# Design review of a minibinder against Treponema Toxin PIN

The target is Toxin PIN from Treponema.

Target sequence: MGIRKLHRLFGENMKALIDTNILLDVILCREPHLAQSKRVLQCCESLVDGYIAVHTFSNMFYILHELEDFSVDECRNTFNKLLYVFDVAGLGRREIVSAVNNILFDDLEDSMQNEASVSSSLDYIVTRNKSDFEKSSIPAVSPEEFLMLVHSKS

Starting binder sequence: SEAEEIIRYMRRAAKLLFLAGDTSSGFHQWFMANYLALEELSQAELEEVLEKYSDEIEDVVRRSR

This is the structural model for those sequences.
Amino acid sequence: MGIRKLHRLFGENMKALIDTNILLDVILCREPHLAQSKRVLQCCESLVDGYIAVHTFSNMFYILHELEDFSVDECRNTFNKLLYVFDVAGLGRREIVSAVNNILFDDLEDSMQNEASVSSSLDYIVTRNKSDFEKSSIPAVSPEEFLMLVHSKS
Amino acid sequence: SEAEEIIRYMRRAAKLLFLAGDTSSGFHQWFMANYLALEELSQAELEEVLEKYSDEIEDVVRRSR
């Protein structure tokens, strides 16, 4: 079964970067956001091609292990579960050079998520903090807006 | 690369089989055993796996629409 047949069989899904905080909402059961963030991740189980930026794994490891007292093995299990569902939006030298030099972003981690999204040709960035991505060429959507977009296309 | 695109379609097929409750399917079992090492397979090896399981993959995609 070749790539042309796969394109015809599956068609195109919406491609979305999932912001680190939405992942943490679910992993850490953070209220009041848990229910809505969980629905966002559930869309990535079939309807949406969900992406996690490569550096987000390092950020999550620090937060889970150093701040939330997860063991290393608990982090491994969590990350393997994410890798089953999500693809990874990569960052190479070109993306890092662009991210570091983009003065429109005050948070370099957000700048790196932006560059990963651009490089992977993603359609949306899903975040609770749309203002952090206001200068991105990739549209930022809230969890609520994202769920409305997915519902309107199904 | 085409190999990377194939891996993404394999992930979509495995997710659809899981949601359909077909976790005993041959492809789903293969994917669960191999998903952490897919990048070690050549494009030809990936295409061979897809051909082996083509009927169940086509069926689950059609049922999911």
């Amino acid at each position: 079964m070749g790539i042309r047949k796969l394109h015809r069989l599956f068609g195109e899904n919406m491609k979305a970067l999932i912001d680190t905080n939405i992942l943490l909402d679910v992993i850490l059961c953070r209220e009041p956001h848990l229910a809505q963030s969980k629905r966002v991740l559930q869309c990535c189980e079939s309807l949406v091609d969900g992406y996690i930026a490569v550096h987000t794994f390092s950020n999550m490891f620090y937060i889970l292990h150093e701040l939330e007292d997860f063991s290393v093995d608990e982090c491994r299990n969590t990350f393997n579960k994410l890798l089953y569902v999500f693809d990874v939006a990569g960052l190479g030298r070109r993306e890092i050079v662009s991210a570091v030099n983009n003065i429109l972003f005050d948070d370099l981690e957000d700048s790196m998520q932006n560059e990963a999204s651009v490089s992977s040709s993603l359609d949306y960035i899903v975040t609770r903090n749309k203002s952090d991505f206001e200068k991105s060429s990739i549209p930022a959507v809230s969890p609520e807006e994202f769920l409305m977009l997915v519902h309107s296309k199904s | 690369s085409e190999a990377e695109e194939i891996i993404r379609y394999m992930r979509r097929a495995a997710k659809l089989l899981f949601l359909a409750g077909d976790t005993s399917s041959g492809f789903h079992q293969w994917f669960m055993a191999n998903y952490l090492a897919l990048e070690e397979l050549s494009q030809a090896e990936l295409e061979e796996v897809l051909e082996k399981y083509s009927d169940e993959i086509e069926d689950v995609v059609r049922r999911s629409r």

All structures and binding effects described here are computed predictions, not measurements.

## Glu2Leu and Glu58Tyr

Together, Glu2Leu and Glu58Tyr are predicted to be tolerated without benefit, so the starting design stays. Binder Leu2 rests against target Ile3, which the glutamate only grazes. Binder Tyr58 still meets target Leu9 but gives up the contact with Met1 and the salt bridge to Lys5. Binder Arg8 also loses its salt bridge to target Asp87. Gains and losses may cancel.

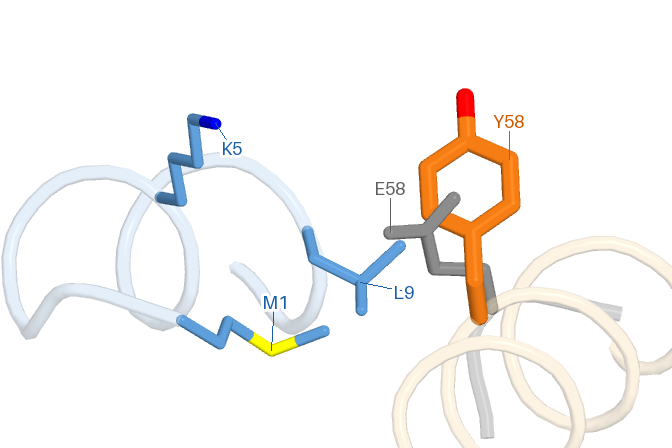
Glu58Tyr is shown with the old side chain in gray, the new one in orange, and target Met1, Lys5 and Leu9 in blue. Each close-up shows one of several predicted models, with close polar atoms joined by dashes; the text goes by what most predictions agree on, which may be fewer bonds.

## Tyr9Pro

Tyr9Pro is predicted to be severely damaging. Binder Tyr9, in the first helix, lies against target Ile3, Leu6, His7 and Phe10 and hydrogen-bonds to His7. The variant cannot be placed reliably on the target. Proline lacks both the aromatic ring and the hydroxyl, and probably distorts the helix too.

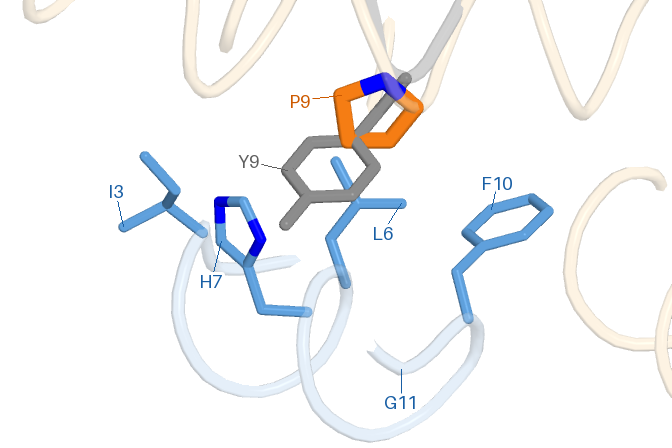
Tyr9Pro is shown with target Ile3, Leu6, His7, Phe10 and Gly11.

## Ala13Glu

Ala13Glu ranks worse than the starting design. Both side chains touch target Phe10 from the first helix, but a carboxylate probably suits that nonpolar ring less than a methyl does. Elsewhere, binder Arg8, Arg11 and Arg12 lose interactions with target Asp87, Val85 and Asn13, respectively. New contacts from binder Glu5 to target His7 and binder Phe18 to target Tyr84 apparently do not compensate.

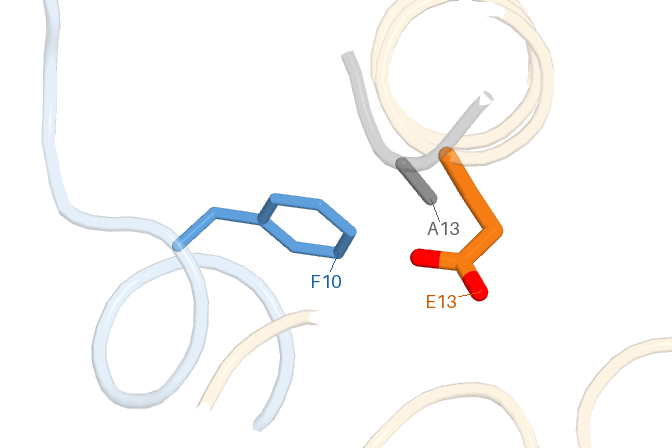
Ala13Glu appears beside target Phe10.

## Arg11Tyr and Arg65Leu

The predicted effect of Arg11Tyr with Arg65Leu is strongly negative. Binder Arg11 normally lies along target Tyr84 and Val85, while the binder's terminal Arg65 hydrogen-bonds to the backbone of target Leu9, which a leucine side chain cannot do. No dependable complex emerges, and either substitution could be responsible.

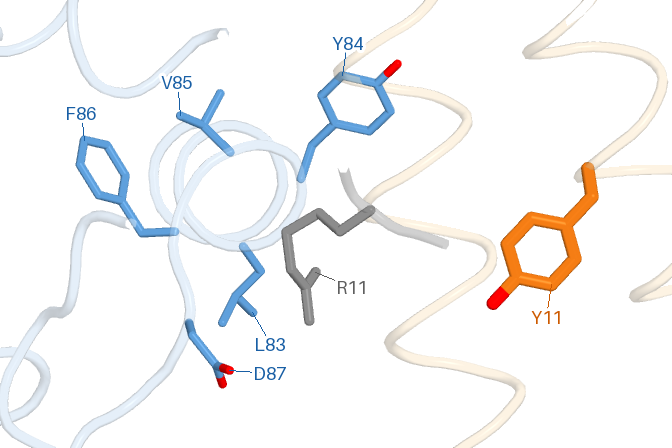
Arg11Tyr is overlaid on the earlier design's pose, with target Leu83, Tyr84, Val85, Phe86 and Asp87.

## Ser54Ala

Ser54Ala leaves the ranking essentially unchanged and is not kept. Either residue only brushes target Met1 from the third helix, suggesting that the hydroxyl contributes little.

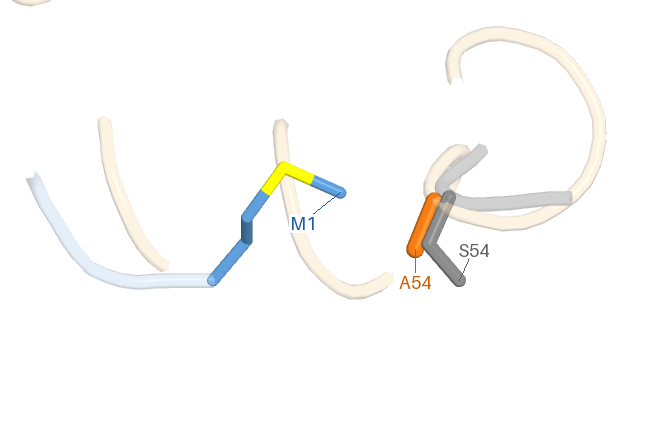
Ser54Ala is shown with target Met1.

## Arg12Phe

Arg12Phe underperforms badly in silico. Binder Arg12, in the first helix, contacts target Phe10 and Asn13 and hydrogen-bonds to Asn13 and the backbone of Phe10 and Gly11. A phenyl ring cannot donate those bonds, which may explain why the variant finds no convincing binding position.

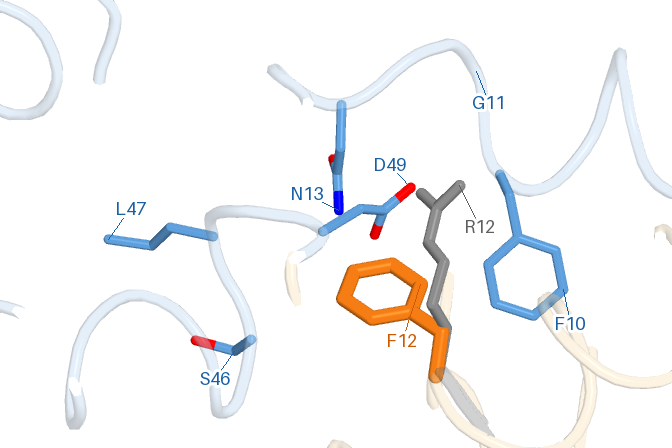
Arg12Phe is overlaid on the earlier design's pose, with target Phe10, Gly11, Asn13, Ser46, Leu47 and Asp49.

## Glu40Arg

Glu40Arg outperforms the starting design in silico and becomes the best design so far. Neither residue at this binder loop position holds a lasting contact with the target, so contacts do not explain the gain. The charge reversal might ease repulsion within the acidic binder.

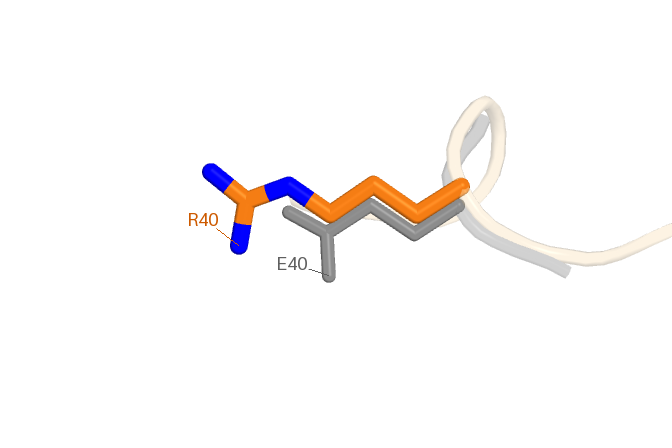
Glu40Arg is shown with no target residue near enough to draw.

## Leu36Gln and Leu50Trp

Leu36Gln with Leu50Trp ranks far worse than the best design so far. Binder Leu36, in a loop, meets target Asn80 and Leu83, and binder Leu50, in the third helix, meets target Leu6. The variant's placement is uncertain. Glutamine may weaken a nonpolar contact and tryptophan may be too bulky, but the pair does not separate these effects.

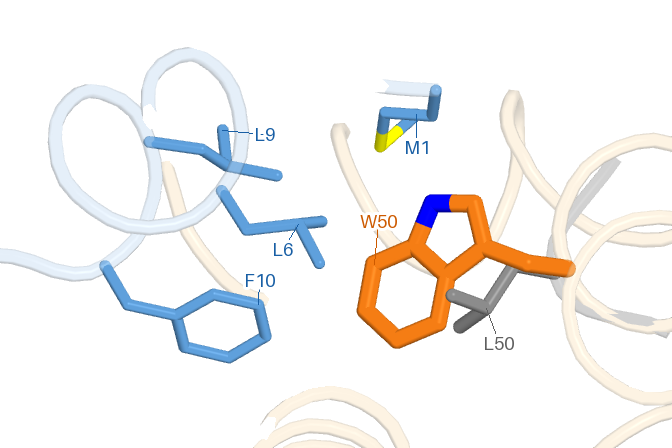
Leu50Trp appears with target Met1, Leu6, Leu9 and Phe10.

## Glu2Arg

Glu2Arg is expected to hurt binding and is dropped. Arginine makes fuller contact with target Ile3 than glutamate does, so the contacts do not account for the decline. One possibility is that a positive charge is unfavorable at the start of the binder's first helix, where it opposes the helix dipole.

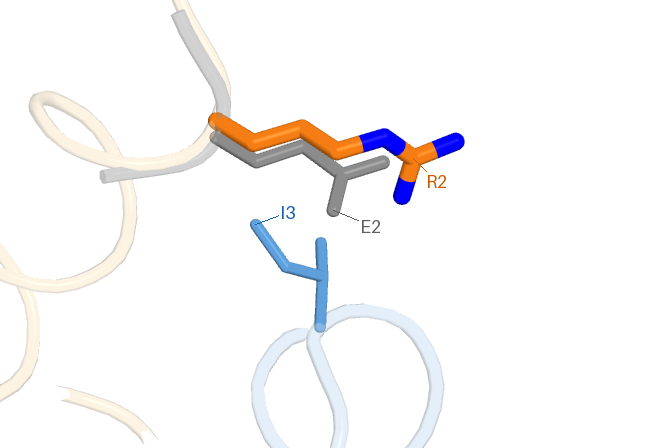
Glu2Arg is shown beside target Ile3.

## Glu5Ala and Ala13Ser

Combining Glu5Ala and Ala13Ser is predicted to be highly damaging. In the first helix, binder Glu5 leans on target Ile3 and binder Ala13 on target Phe10, but the variant yields no trustworthy complex. Shortening one side chain may remove packing, while the other puts a polar group beside a ring, as Ala13Glu does. Neither substitution can be blamed individually.

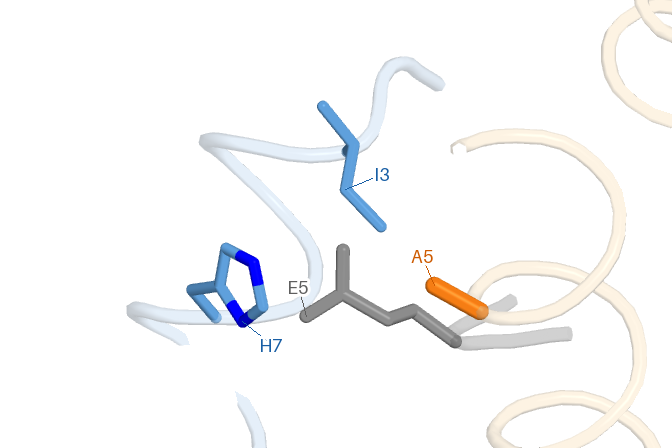
Glu5Ala is shown with target Ile3 and His7.

## Glu51Asp

The predicted effect of Glu51Asp is neutral, and the glutamate stays. The shorter acid preserves the hydrogen bond from the binder's third helix to the backbone of target Met1, suggesting some freedom in side-chain length.

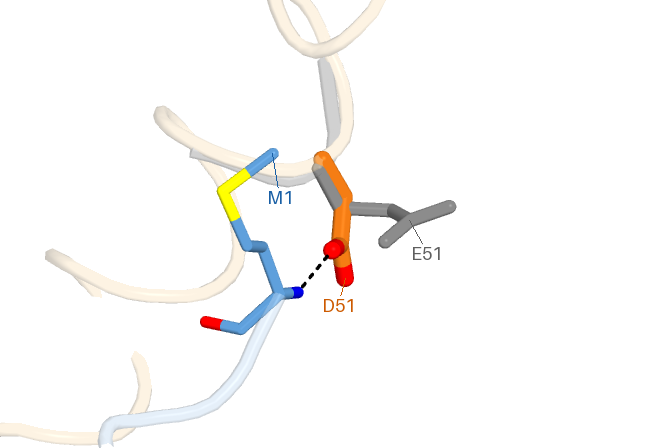
Glu51Asp appears beside target Met1.

## Lys15Phe and Glu51Met

The variant with Lys15Phe and Glu51Met underperforms by a wide margin in silico. Binder Lys15, in the first helix, runs along target Glu45, Tyr84 and Val85 and hydrogen-bonds to the backbone of Cys44 and Val85. Binder Glu51 bonds to the backbone of target Met1. Nonpolar replacements probably forfeit these bonds, although there is no reliable model of the complex and their separate costs are unknown.

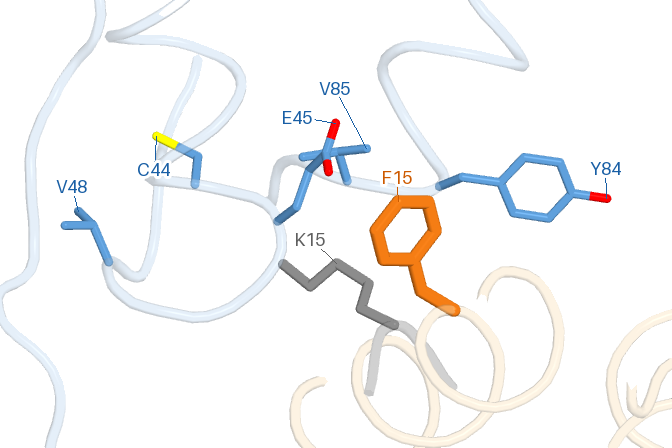
Lys15Phe is shown with target Cys44, Glu45, Val48, Tyr84 and Val85.

## Tyr35Leu

Tyr35Leu has a negative predicted effect. From the loop after the second helix, binder Tyr35 covers target Leu83 and Tyr84 and hydrogen-bonds to the backbone of Asn80. Leucine sustains none of this, presumably for lack of reach and a hydroxyl. Binder Leu36 also loses touch with target Leu83, and binder Arg12 loses its hydrogen bond to target Asn13.

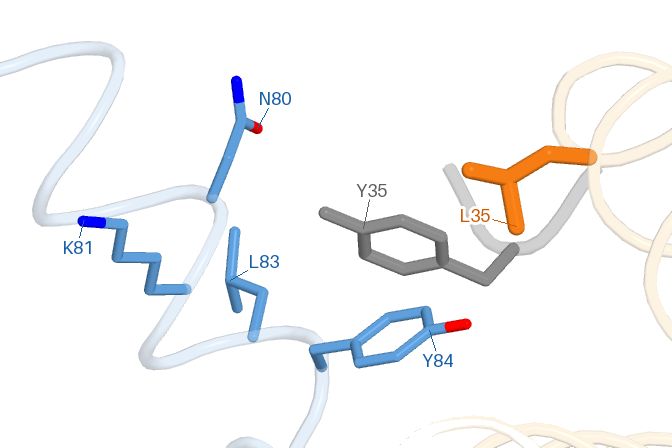
Tyr35Leu appears with target Asn80, Lys81, Leu83 and Tyr84.

## Tyr9Gln

Tyr9Gln ranks far worse than the best design so far. As with proline, no credible bound arrangement is found. Glutamine suits helices and can form hydrogen bonds, so the likely common cause is loss of the aromatic ring that fits among target Ile3, Leu6, His7 and Phe10.

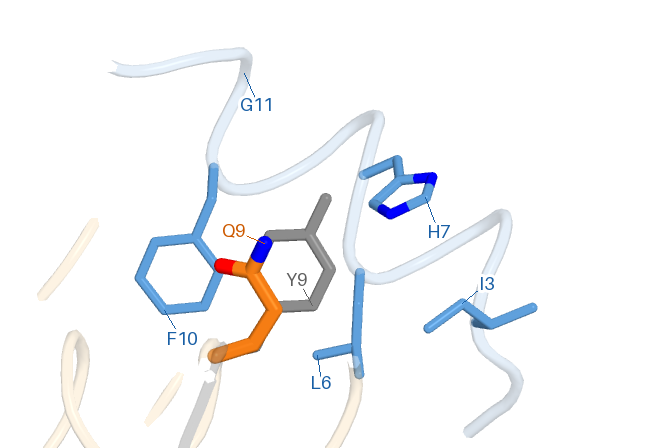
Tyr9Gln is shown with target Ile3, Leu6, His7, Phe10 and Gly11.

## Ala14Ser

Ala14Ser is predicted to be advantageous and joins Glu40Arg in the best design so far. This first-helix position keeps its backbone hydrogen bond to target Tyr84, and serine adds both a side-chain hydrogen bond and close packing there. Binder Lys15 also gains a backbone hydrogen bond to that tyrosine. These additions seem to outweigh losing the bond from binder His28 to target Tyr84 and the contact from binder Arg11 to target Val85.

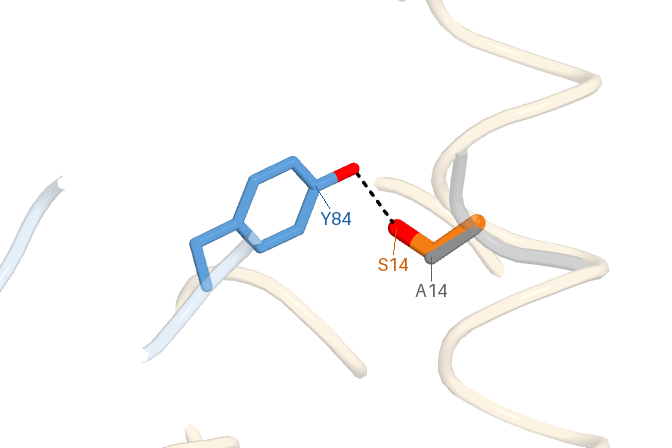
Ala14Ser is shown beside target Tyr84.

## Leu36Lys

Leu36Lys underperforms the updated design in silico. Lysine still reaches target Asn80, but both it and neighboring binder Tyr35 lose contact with target Leu83. A branched nonpolar side chain probably matches that leucine better than a flexible, charged one.

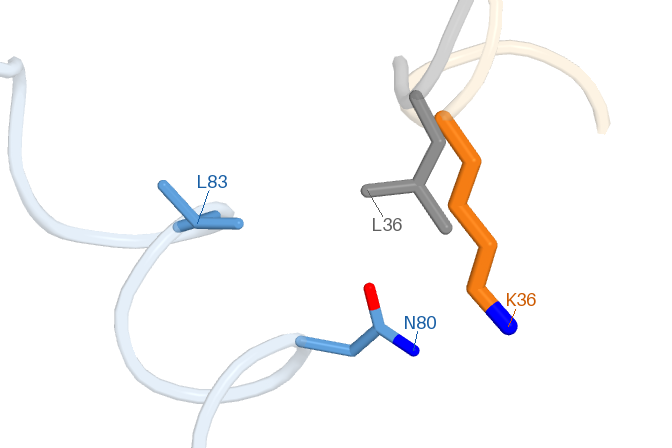
Leu36Lys appears with target Asn80 and Leu83.

## Leu19Ala

Leu19Ala is expected neither to help nor to hurt, and is not carried forward. Trimming this first-helix side chain removes its contact with target Glu45, which therefore appears dispensable.

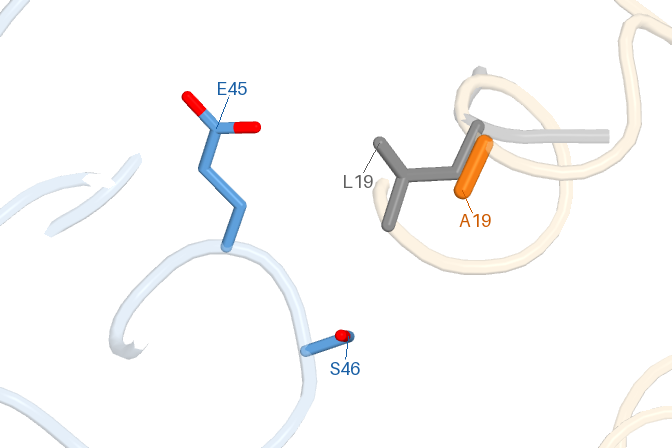
Leu19Ala is shown with target Glu45 and Ser46.

## Arg11Trp and Val61Ala

Arg11Trp with Val61Ala is expected to hurt binding greatly. In the best design so far, binder Arg11 rests on target Tyr84, and binder Val61, in the third helix, meets target Leu9 and Phe10. The variant has no well-defined placement. Both variants with an aromatic residue at binder position 11 fare very poorly, hinting at a bad fit, but each carries a second substitution. Here, lost valine packing could equally be the cause.

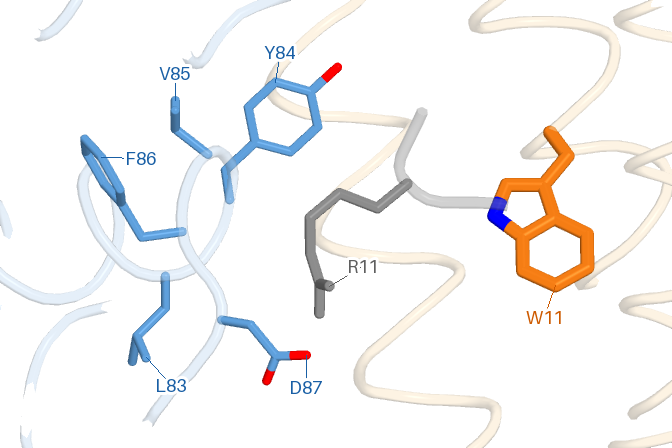
Arg11Trp is overlaid on the earlier design's pose, with target Leu83, Tyr84, Val85, Phe86 and Asp87.

## Phe18Lys and Asp22Glu

The predicted effect of Phe18Lys with Asp22Glu is positive, and both are kept. Binder Phe18, in the first helix, only skims target Tyr84, whereas lysine settles against it, perhaps because its flexible chain can follow the ring. Binder loop position 22 makes no persistent target contact with either acid. The closer Tyr84 contact is a plausible explanation, but neither substitution is tested alone.

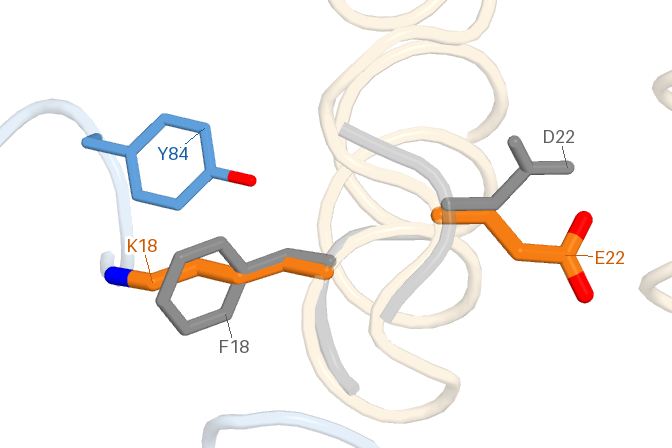
Phe18Lys and Asp22Glu are shown with target Tyr84.

## Ala14Ser, Phe18Lys, Asp22Glu and Glu40Arg combined

The best design overall carries these four substitutions. It ranks far better than the starting design, and its interface is predicted with confidence.

Final binder sequence: SEAEEIIRYMRRASKLLKLAGETSSGFHQWFMANYLALERLSQAELEEVLEKYSDEIEDVVRRSR

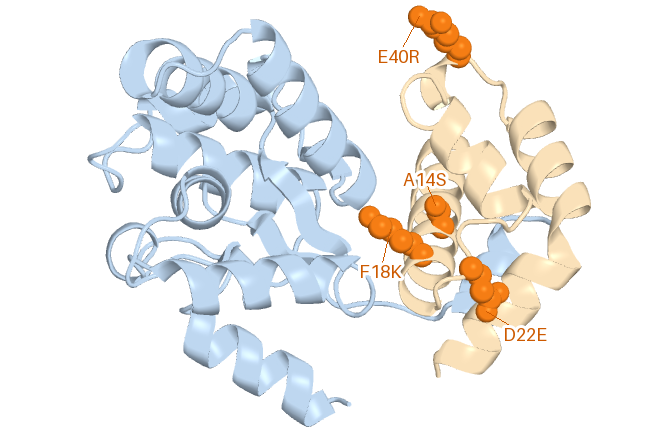
The whole final complex is shown with the target in pale blue, the binder in pale orange, and side chains that differ from the start as orange spheres.

## What this target wants from a binder

The predictions favor covering two largely nonpolar patches and forming hydrogen bonds around them. At the patch formed by target Ile3, Leu6, His7, Leu9 and Phe10, the clearest preferences are an aromatic Tyr9 and a hydrogen-bonding Arg12 on the binder. That arginine also forms a salt bridge with target Asp49 in the final model. A small nonpolar residue suits binder position 13. Binder Leu50 and Val61 add aliphatic packing, though they are tested only in paired substitutions.

At the patch formed by target Leu83, Tyr84 and Val85, the predictions favor the binder's Tyr35 for its ring and hydroxyl, a nonpolar Leu36, and a small hydrogen-bonding Ser14. Binder Phe31 and Met32 also contact target Tyr84 but are untested. Long, basic side chains at binder positions 11, 15 and 18 fit this region, again on evidence from pairs. Away from the interface, arginine is preferred to glutamate at binder position 40.

The predictions argue against removing either interface tyrosine from the binder, replacing its hydrogen-bonding basic residues with aromatics, or introducing Glu13, Lys36 or Arg2. Modest substitutions at binder positions 19, 51 and 54 are predicted to be tolerated but bring no gain.